Changing a minibinder for ZapA, mutant by mutant

The target is the bacterial cell division protein ZapA.

Target sequence: MSEPKRVDVEILGQRYAIRSAAPPDYVRQLVDYLERRVKEIRGEAAGQDPGKFLVLAALDITDELFRLRDDRTRSDGDASARVGALLRLLESVVPPR

Starting minibinder: NPGEEEEEEEERRRRLNYFIAGALKVLGAANGVPLEVEPEVLFEPEEDPEVRMIARAFDELAELLAEVVAAQ

Here is the predicted structure of the unmutated complex.
């Protein structure tokens, strides 16, 4: 098991320390991706709580994961159902669109 | 009231920290790369019930995604 590495990043004007066994460059790529998704959503939802943009980004990421897995695997309903319930909960705190 | 403005700003920063940590966990889990946000970045537990519910939902979602990724 690789030792976790510390990566210092800035996200939406705030500083964070992230620990992961993955290479720091890969962690930075993930952070860059998240920030891009949030900024894209934020521009469409001006005037709303920044935290809700992060919920929308997480929903997009999760939806993409499940689309990719549905293409590659046969039915696996139990885990998918539980994830769906959590996604509906998160959607309930986000304005339409 | 200057005190109200400072409290409102601090609440906004706390909420943002919880949401960013949650979204990072989801992103990492979806990519099979566990990410841990250092504890000193997270403030005291959020008192807003909605934010607590959202933070918990992020944590549960990340755990389930990690199980899905590991299983396949």
């Amino acid at each position: 098991m690789s030792e976790p590495k510390r990566v210092d990043v800035e996200i939406l004007g705030q500083r964070y320390a992230i620990r992961s066994a993955a290479p720091p460059d890969y962690v930075r790529q993930l952070v860059d991706y998240l920030e891009r998704r949030v900024k894209e959503i934020r521009g469409e939802a001006a005037g709303q709580d920044p935290g809700k943009f992060l919920v929308l980004a997480a929903l997009d990421i999760t939806d993409e994961l499940f689309r990719l897995r549905d293409d590659r695997t046969r039915s696996d309903g139990d885990a998918s159902a539980r994830v769906g319930a959590l996604l509906r909960l998160l959607e309930s705190v986000v304005p339409p669109r | 009231n200057p005190g109200e403005e400072e409290e409102e700003e601090e609440e906004r920063r706390r909420r943002l920290n919880y949401f960013i940590a949650g979204a990072l966990k989801v992103l990492g889990a979806a990519n099979g790369v566990p990410l841990e946000v250092e504890p000193e970045v997270l403030f005291e537990p959020e008192e807003d019930p909605e934010v607590r519910m959202i933070a918990r939902a992020f944590d549960e979602l990340a755990e389930l995604l990690a199980e899905v990724v590991a299983a396949q």

All structures and binding outcomes here are computed predictions, not measurements.

Q: In the starting design, our first baseline, the binder's L27 sits in helix 1 against the target's L30, Y33 and I61. Is L27D expected to increase affinity?

A: No, it is expected to stay about the same. Aspartate still touches target L30 and I61 but loses Y33. A charge usually suits such hydrophobic neighbors poorly, and the contacts don't explain the tolerance.

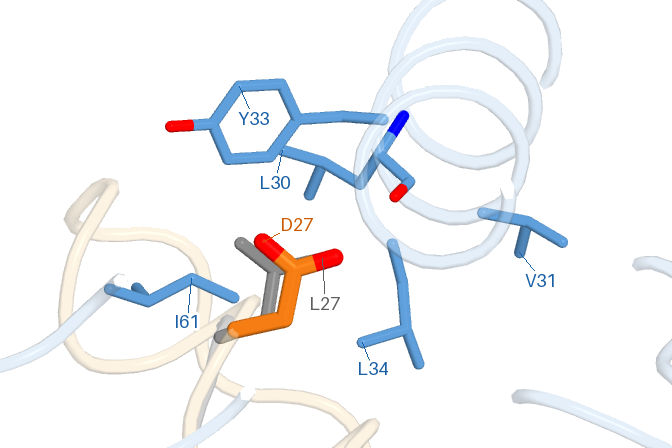
L27D near target L30, Y33 and I61, with the old side chain gray, the new one orange and target residues blue. Dashes in these pictures mark polar contacts in a single prediction; the text follows the consensus of the predictions, so the two can differ.

Q: Does L27N, replacing the same leucine beside target L30, Y33 and I61, strengthen or weaken the predicted complex?

A: Neither. Asparagine touches target I61 and hydrogen bonds to the backbone of target L30. Both mutants suggest that leucine's full bulk is dispensable here.

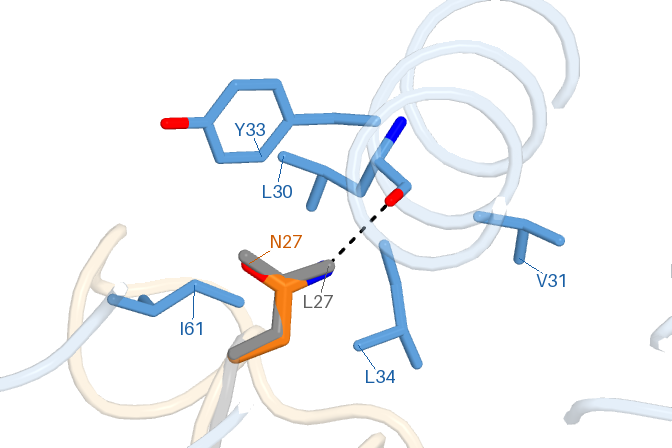
L27N with target L30, Y33 and I61.

Q: The binder's V68, late in helix 2, rests on target R69. Is V68Y predicted to bind worse than the baseline?

A: No, they're comparable. Tyrosine reaches target L65 and F66 as well as R69, so there seems to be room for a ring but little reward for it.

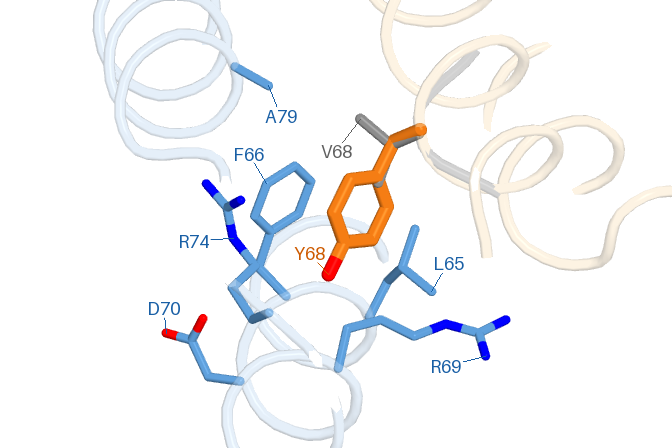
V68Y with target L65, F66 and R69.

Q: The binder's A23, in helix 1, lies against target L34 and L54. What happens to predicted binding with A23R?

A: It gets far weaker, and the binder no longer has a reliable placement on the target. A long, charged arginine probably cannot fit where a methyl group met two leucines.

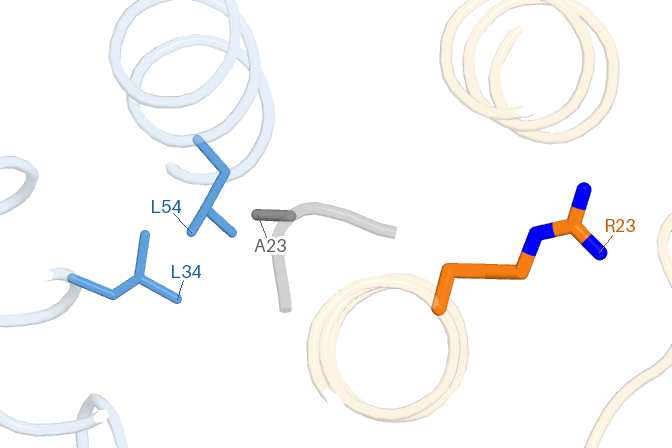
A23R, laid onto the earlier design's pose, with target L34 and L54.

Q: On the binder's strand, E38 forms a backbone hydrogen bond with target A17 and a salt bridge with target R19. Does E38Q retain less predicted affinity than the baseline?

A: No, it retains about the same. Neutral glutamine gives up the salt bridge and keeps the backbone bond, suggesting that the charge pair adds little.

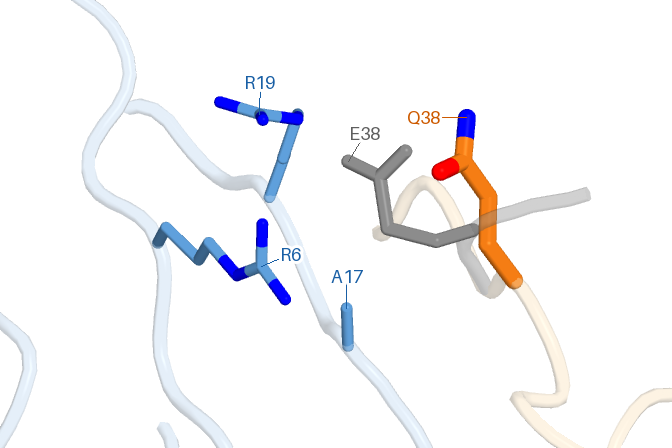
E38Q with target A17 and R19.

Q: The binder's last residue, Q72, hydrogen bonds to target R69 and T73 and leans on R69. Is Q72L expected to raise affinity?

A: No, little difference is expected. Leucine still leans on target R69 but makes neither hydrogen bond. Such bonds at a chain end may be worth little because water can replace them.

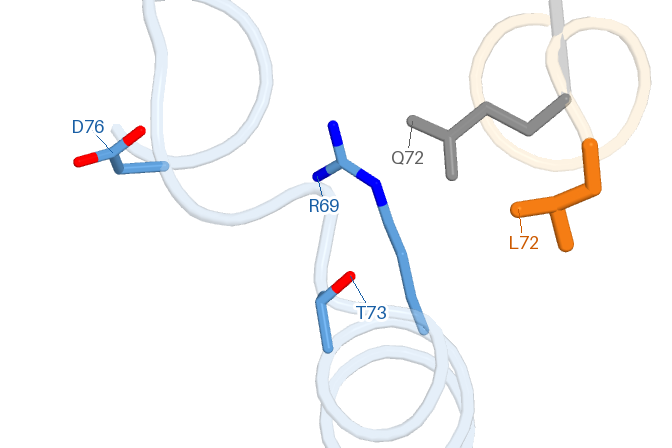
Q72L with target R69 and T73.

Q: The binder's A21, in helix 1, has no consistent contact with the target. Does A21I strengthen or weaken the predicted complex?

A: It strengthens it, and this mutant becomes the baseline. Isoleucine reaches Y16 on the target's strand. Covering part of that aromatic ring with a larger hydrophobic side chain likely explains the gain, even as binder A23 loses touch with target L54.

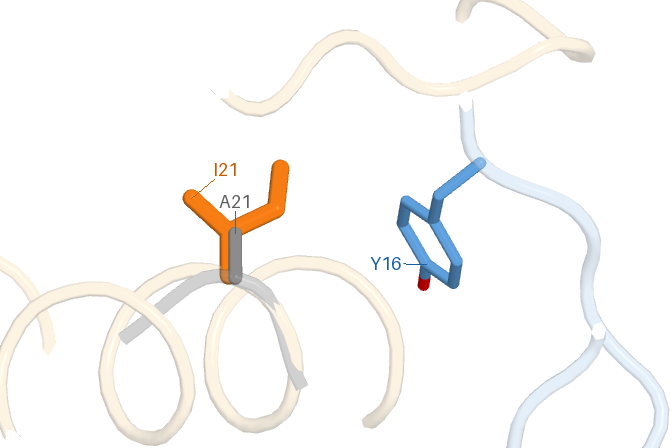
A21I with target Y16.

Q: The binder's L16, in helix 1, touches target L12, Q14 and P50. Is L16Q predicted to bind worse than the baseline?

A: No, the two are on a par. Glutamine keeps only target L12 of the three and hydrogen bonds to its backbone, which may offset the lost packing.

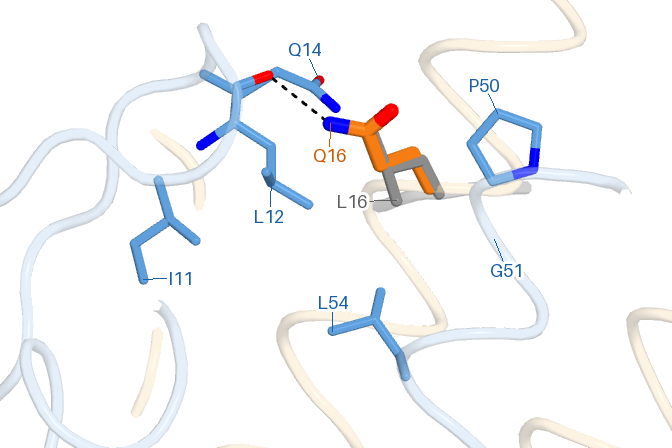
L16Q with target L12, Q14 and P50.

Q: The binder's F19 in helix 1 meets target G51 and L54, its loop residue P34 makes a backbone hydrogen bond to target S20, and its L65 in helix 2 meets target T62 and F66. What happens to predicted binding with F19Y/P34D/L65V?

A: It is roughly unchanged. Tyrosine and aspartate preserve the old contacts, while the shorter valine touches the target's L65 instead. Binder R15 loses its salt bridge to target D49. The changes could each be harmless or could cancel out.

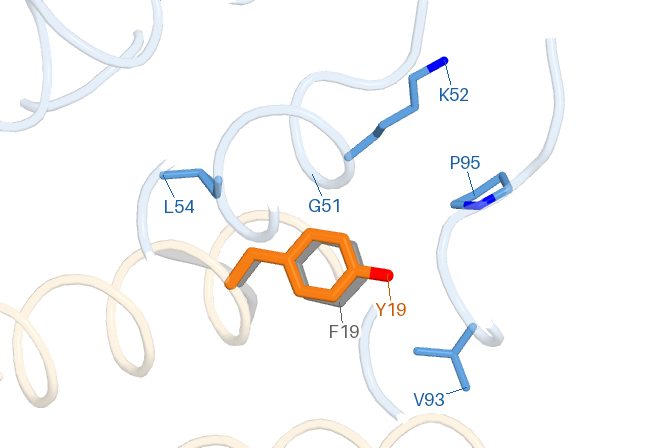
F19Y with target G51 and L54.

Q: The binder's P34 has that backbone bond to target S20. Its E40, just past the strand, touches target R15 and pairs with its backbone, and its F58 in helix 2 touches target V55 and A58. Does P34K/E40L/F58M retain less predicted affinity than the baseline?

A: No, it holds more, and all three changes carry forward. Both backbone bonds survive. The new leucine lies across target R15, Y16 and A17, and methionine keeps target V55 while trading A58 for L90. Binder N17 also gains a hydrogen bond to target Q14. Broader hydrophobic coverage of the target's strand is a plausible reason, but no single change can be credited.

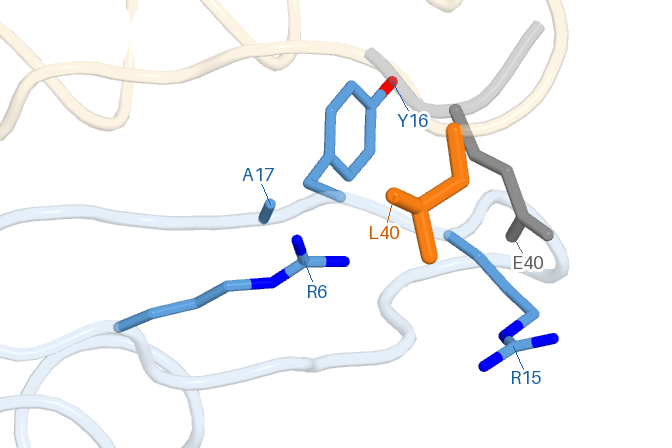
E40L with target R15, Y16 and A17.

Q: The binder's F19 now contacts target G51, L54 and V55, its I21 contacts target Y16, and its L64 in helix 2 contacts target R82 and V83. Is F19L/I21K/L64Q expected to increase affinity?

A: No, a decrease is expected. Leucine keeps the phenylalanine's partners, but lysine only grazes target Y16 and glutamine loses target V83. Binder N17 also lets go of target Q14. Weaker packing on Y16 would fit the earlier gain from A21I, though any of the three changes may contribute.

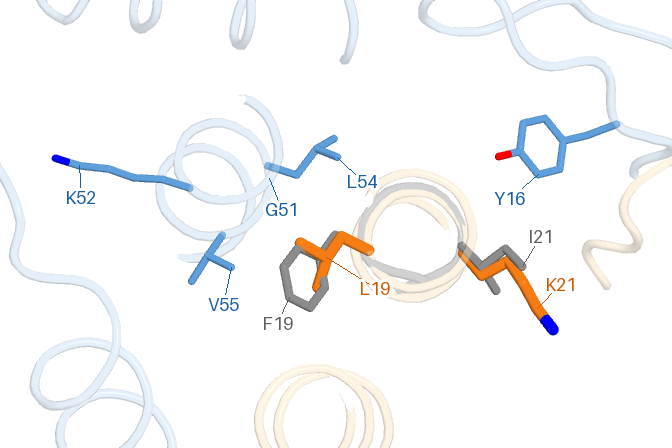
F19L and I21K with target Y16, G51, L54 and V55.

Q: The binder's V68 now touches target F66 and has a backbone hydrogen bond with target R69. Does V68I strengthen or weaken the predicted complex?

A: It does neither. Isoleucine keeps target F66 and adds A79, but loses the bond to R69. As with tyrosine, extra bulk here seems to buy little.

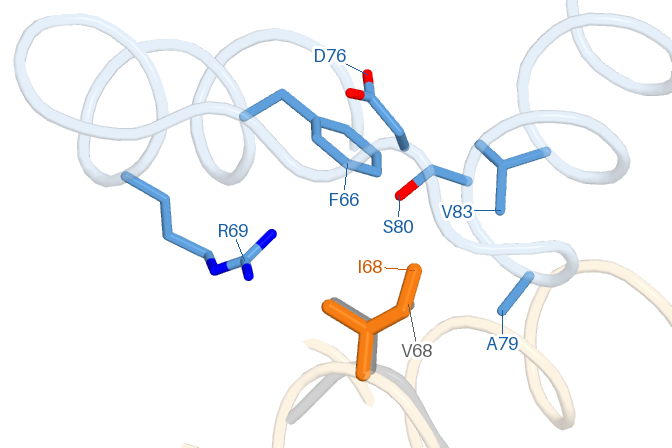
V68I with target F66, R69 and A79.

Q: The binder's I20, in helix 1, sits among target I11, L12, Q14, Y16 and L54. Is I20T predicted to bind worse than the baseline?

A: No, it's predicted to bind better, and it becomes the baseline. Threonine keeps only target I11, Y16 and L54. Elsewhere, binder L24 picks up target I18 and binder I54 picks up target V55, while binder F19 loses target L54. A smaller branched side chain may let the helices settle more comfortably, but the contacts give no clear explanation.

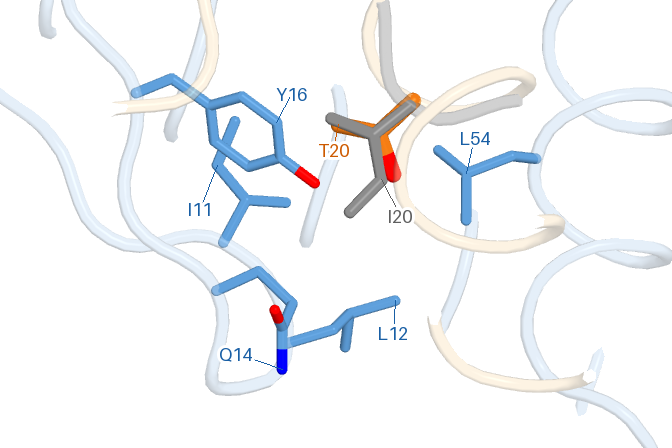
I20T with target I11, L12, Q14, Y16 and L54.

Q: The binder's P39, at the end of its strand, rests on target Y16. What happens to predicted binding with P39L?

A: Not much. Leucine rests on the same tyrosine, so either nonpolar side chain appears to serve.

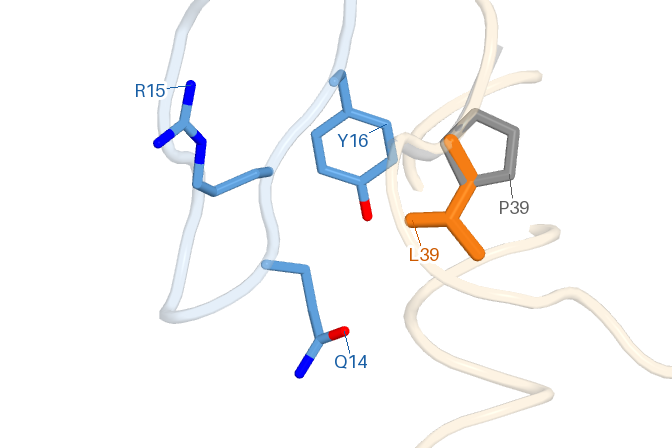
P39L with target Q14, R15 and Y16.

Q: Along the binder's helix 1, A23 touches target L34 and L54, L24 touches target I11, I18 and L34, and N31 touches target L30. Does A23E/L24K/N31S retain less predicted affinity than the baseline?

A: Yes, far less, and no dependable bound arrangement emerges. Two charges aimed at a hydrophobic patch are the likely cause. That agrees with A23R, although the three changes cannot be separated here.

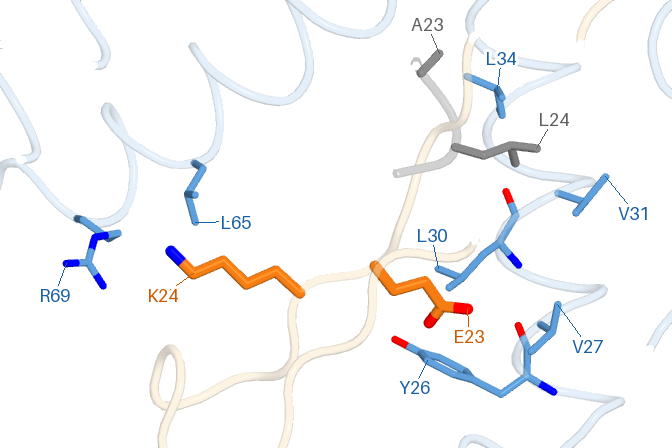
L24K and A23E, laid onto the earlier design's pose, with target V27, L30, V31 and L34.

Q: The binder's N17, in helix 1, hydrogen bonds to target Q14 and Y16 and lies against the Y16 side chain. Is N17Q expected to improve affinity?

A: No, it is expected to hold steady. The longer amide keeps the bond to target Q14 and the packing on Y16. It drops the hydrogen bond to Y16, which therefore looks optional.

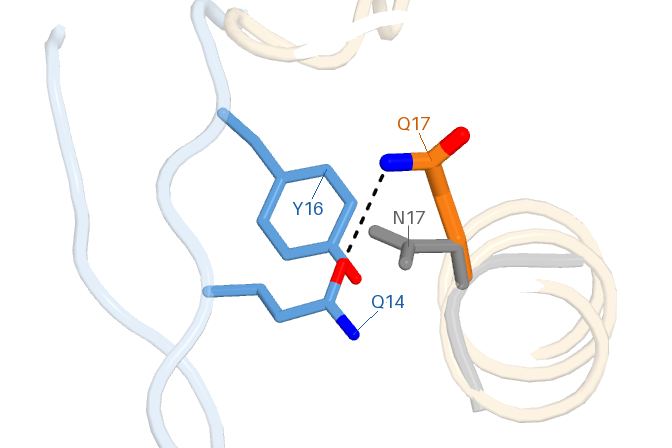
N17Q with target Q14 and Y16.

Q: The binder's V26, in helix 1, sits against target A58. Does V26E strengthen or weaken the predicted complex?

A: It weakens it. Glutamate merely brushes target A58, L59 and T62, and binder A23 loses target L54. A snug nonpolar contact has probably been exchanged for a charge with no positive partner among those neighbors.

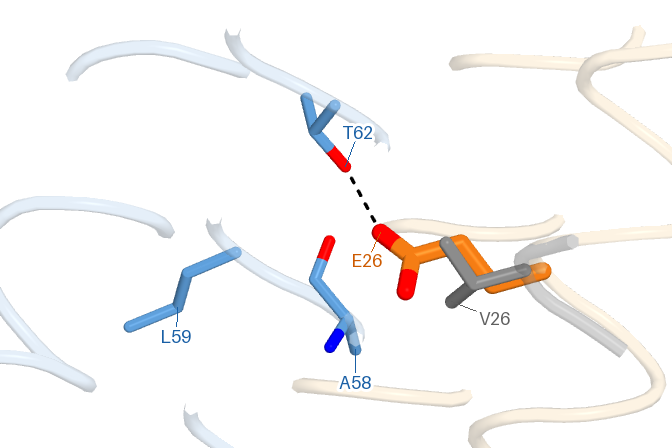
V26E with target A58, L59 and T62.

Q: The binder's L16 still touches target L12, Q14 and P50. On the current baseline, is L16Q predicted to bind worse?

A: No, they're comparable again. Glutamine once more hydrogen bonds to the backbone of target L12, this time resting on P50. The site seems to accept either hydrophobic packing or a polar bond.

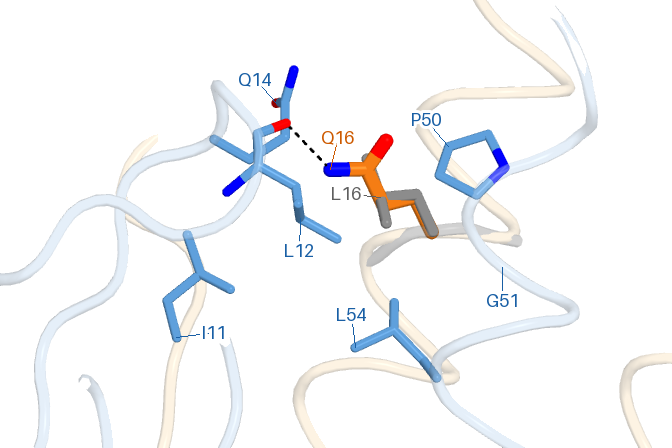
L16Q with target L12, Q14 and P50.

The best design carries I20T/A21I/P34K/E40L/F58M. It is predicted to bind far better than the start, with a confidently modelled interface.

Final sequence: NPGEEEEEEEERRRRLNYFTIGALKVLGAANGVKLEVEPLVLFEPEEDPEVRMIARAMDELAELLAEVVAAQ

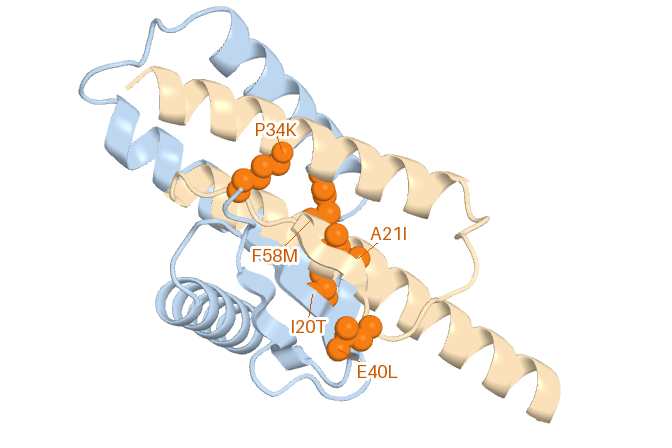
The whole final complex, with the target pale blue, the binder pale orange and side chains that differ from the start as orange spheres.

For this target, the predictions favor a closely fitting, mostly nonpolar face on binder helix 1. That means a small alanine at 23 against target L34 and L54, a compact valine at 26 against target A58, and probably a hydrophobic residue at 24 against target I11, I18 and L34. Every mutant with a charge at these positions is predicted to bind worse. Around target Y16, isoleucine is favored over alanine at binder position 21, and threonine over isoleucine at 20.

The binder's E36, E38 and L40 pair backbone to backbone with target R19, A17 and R15. Leucine at 40 adds packing there, though its benefit is predicted only together with K34 and M58. Binder helix 2 supplies a second hydrophobic face, with I54, M58, L61, L64 and L65 covering target V55, F66, V83, L86 and V93, but these positions are not tested singly.

Binder positions 16, 17, 27, 38, 39, 68 and 72 tolerate the changes tried with no predicted gain. The predictions give little reason to chase side-chain salt bridges or hydrogen bonds there, and they favor keeping bulky, charged residues away from the target's L34, L54 and A58.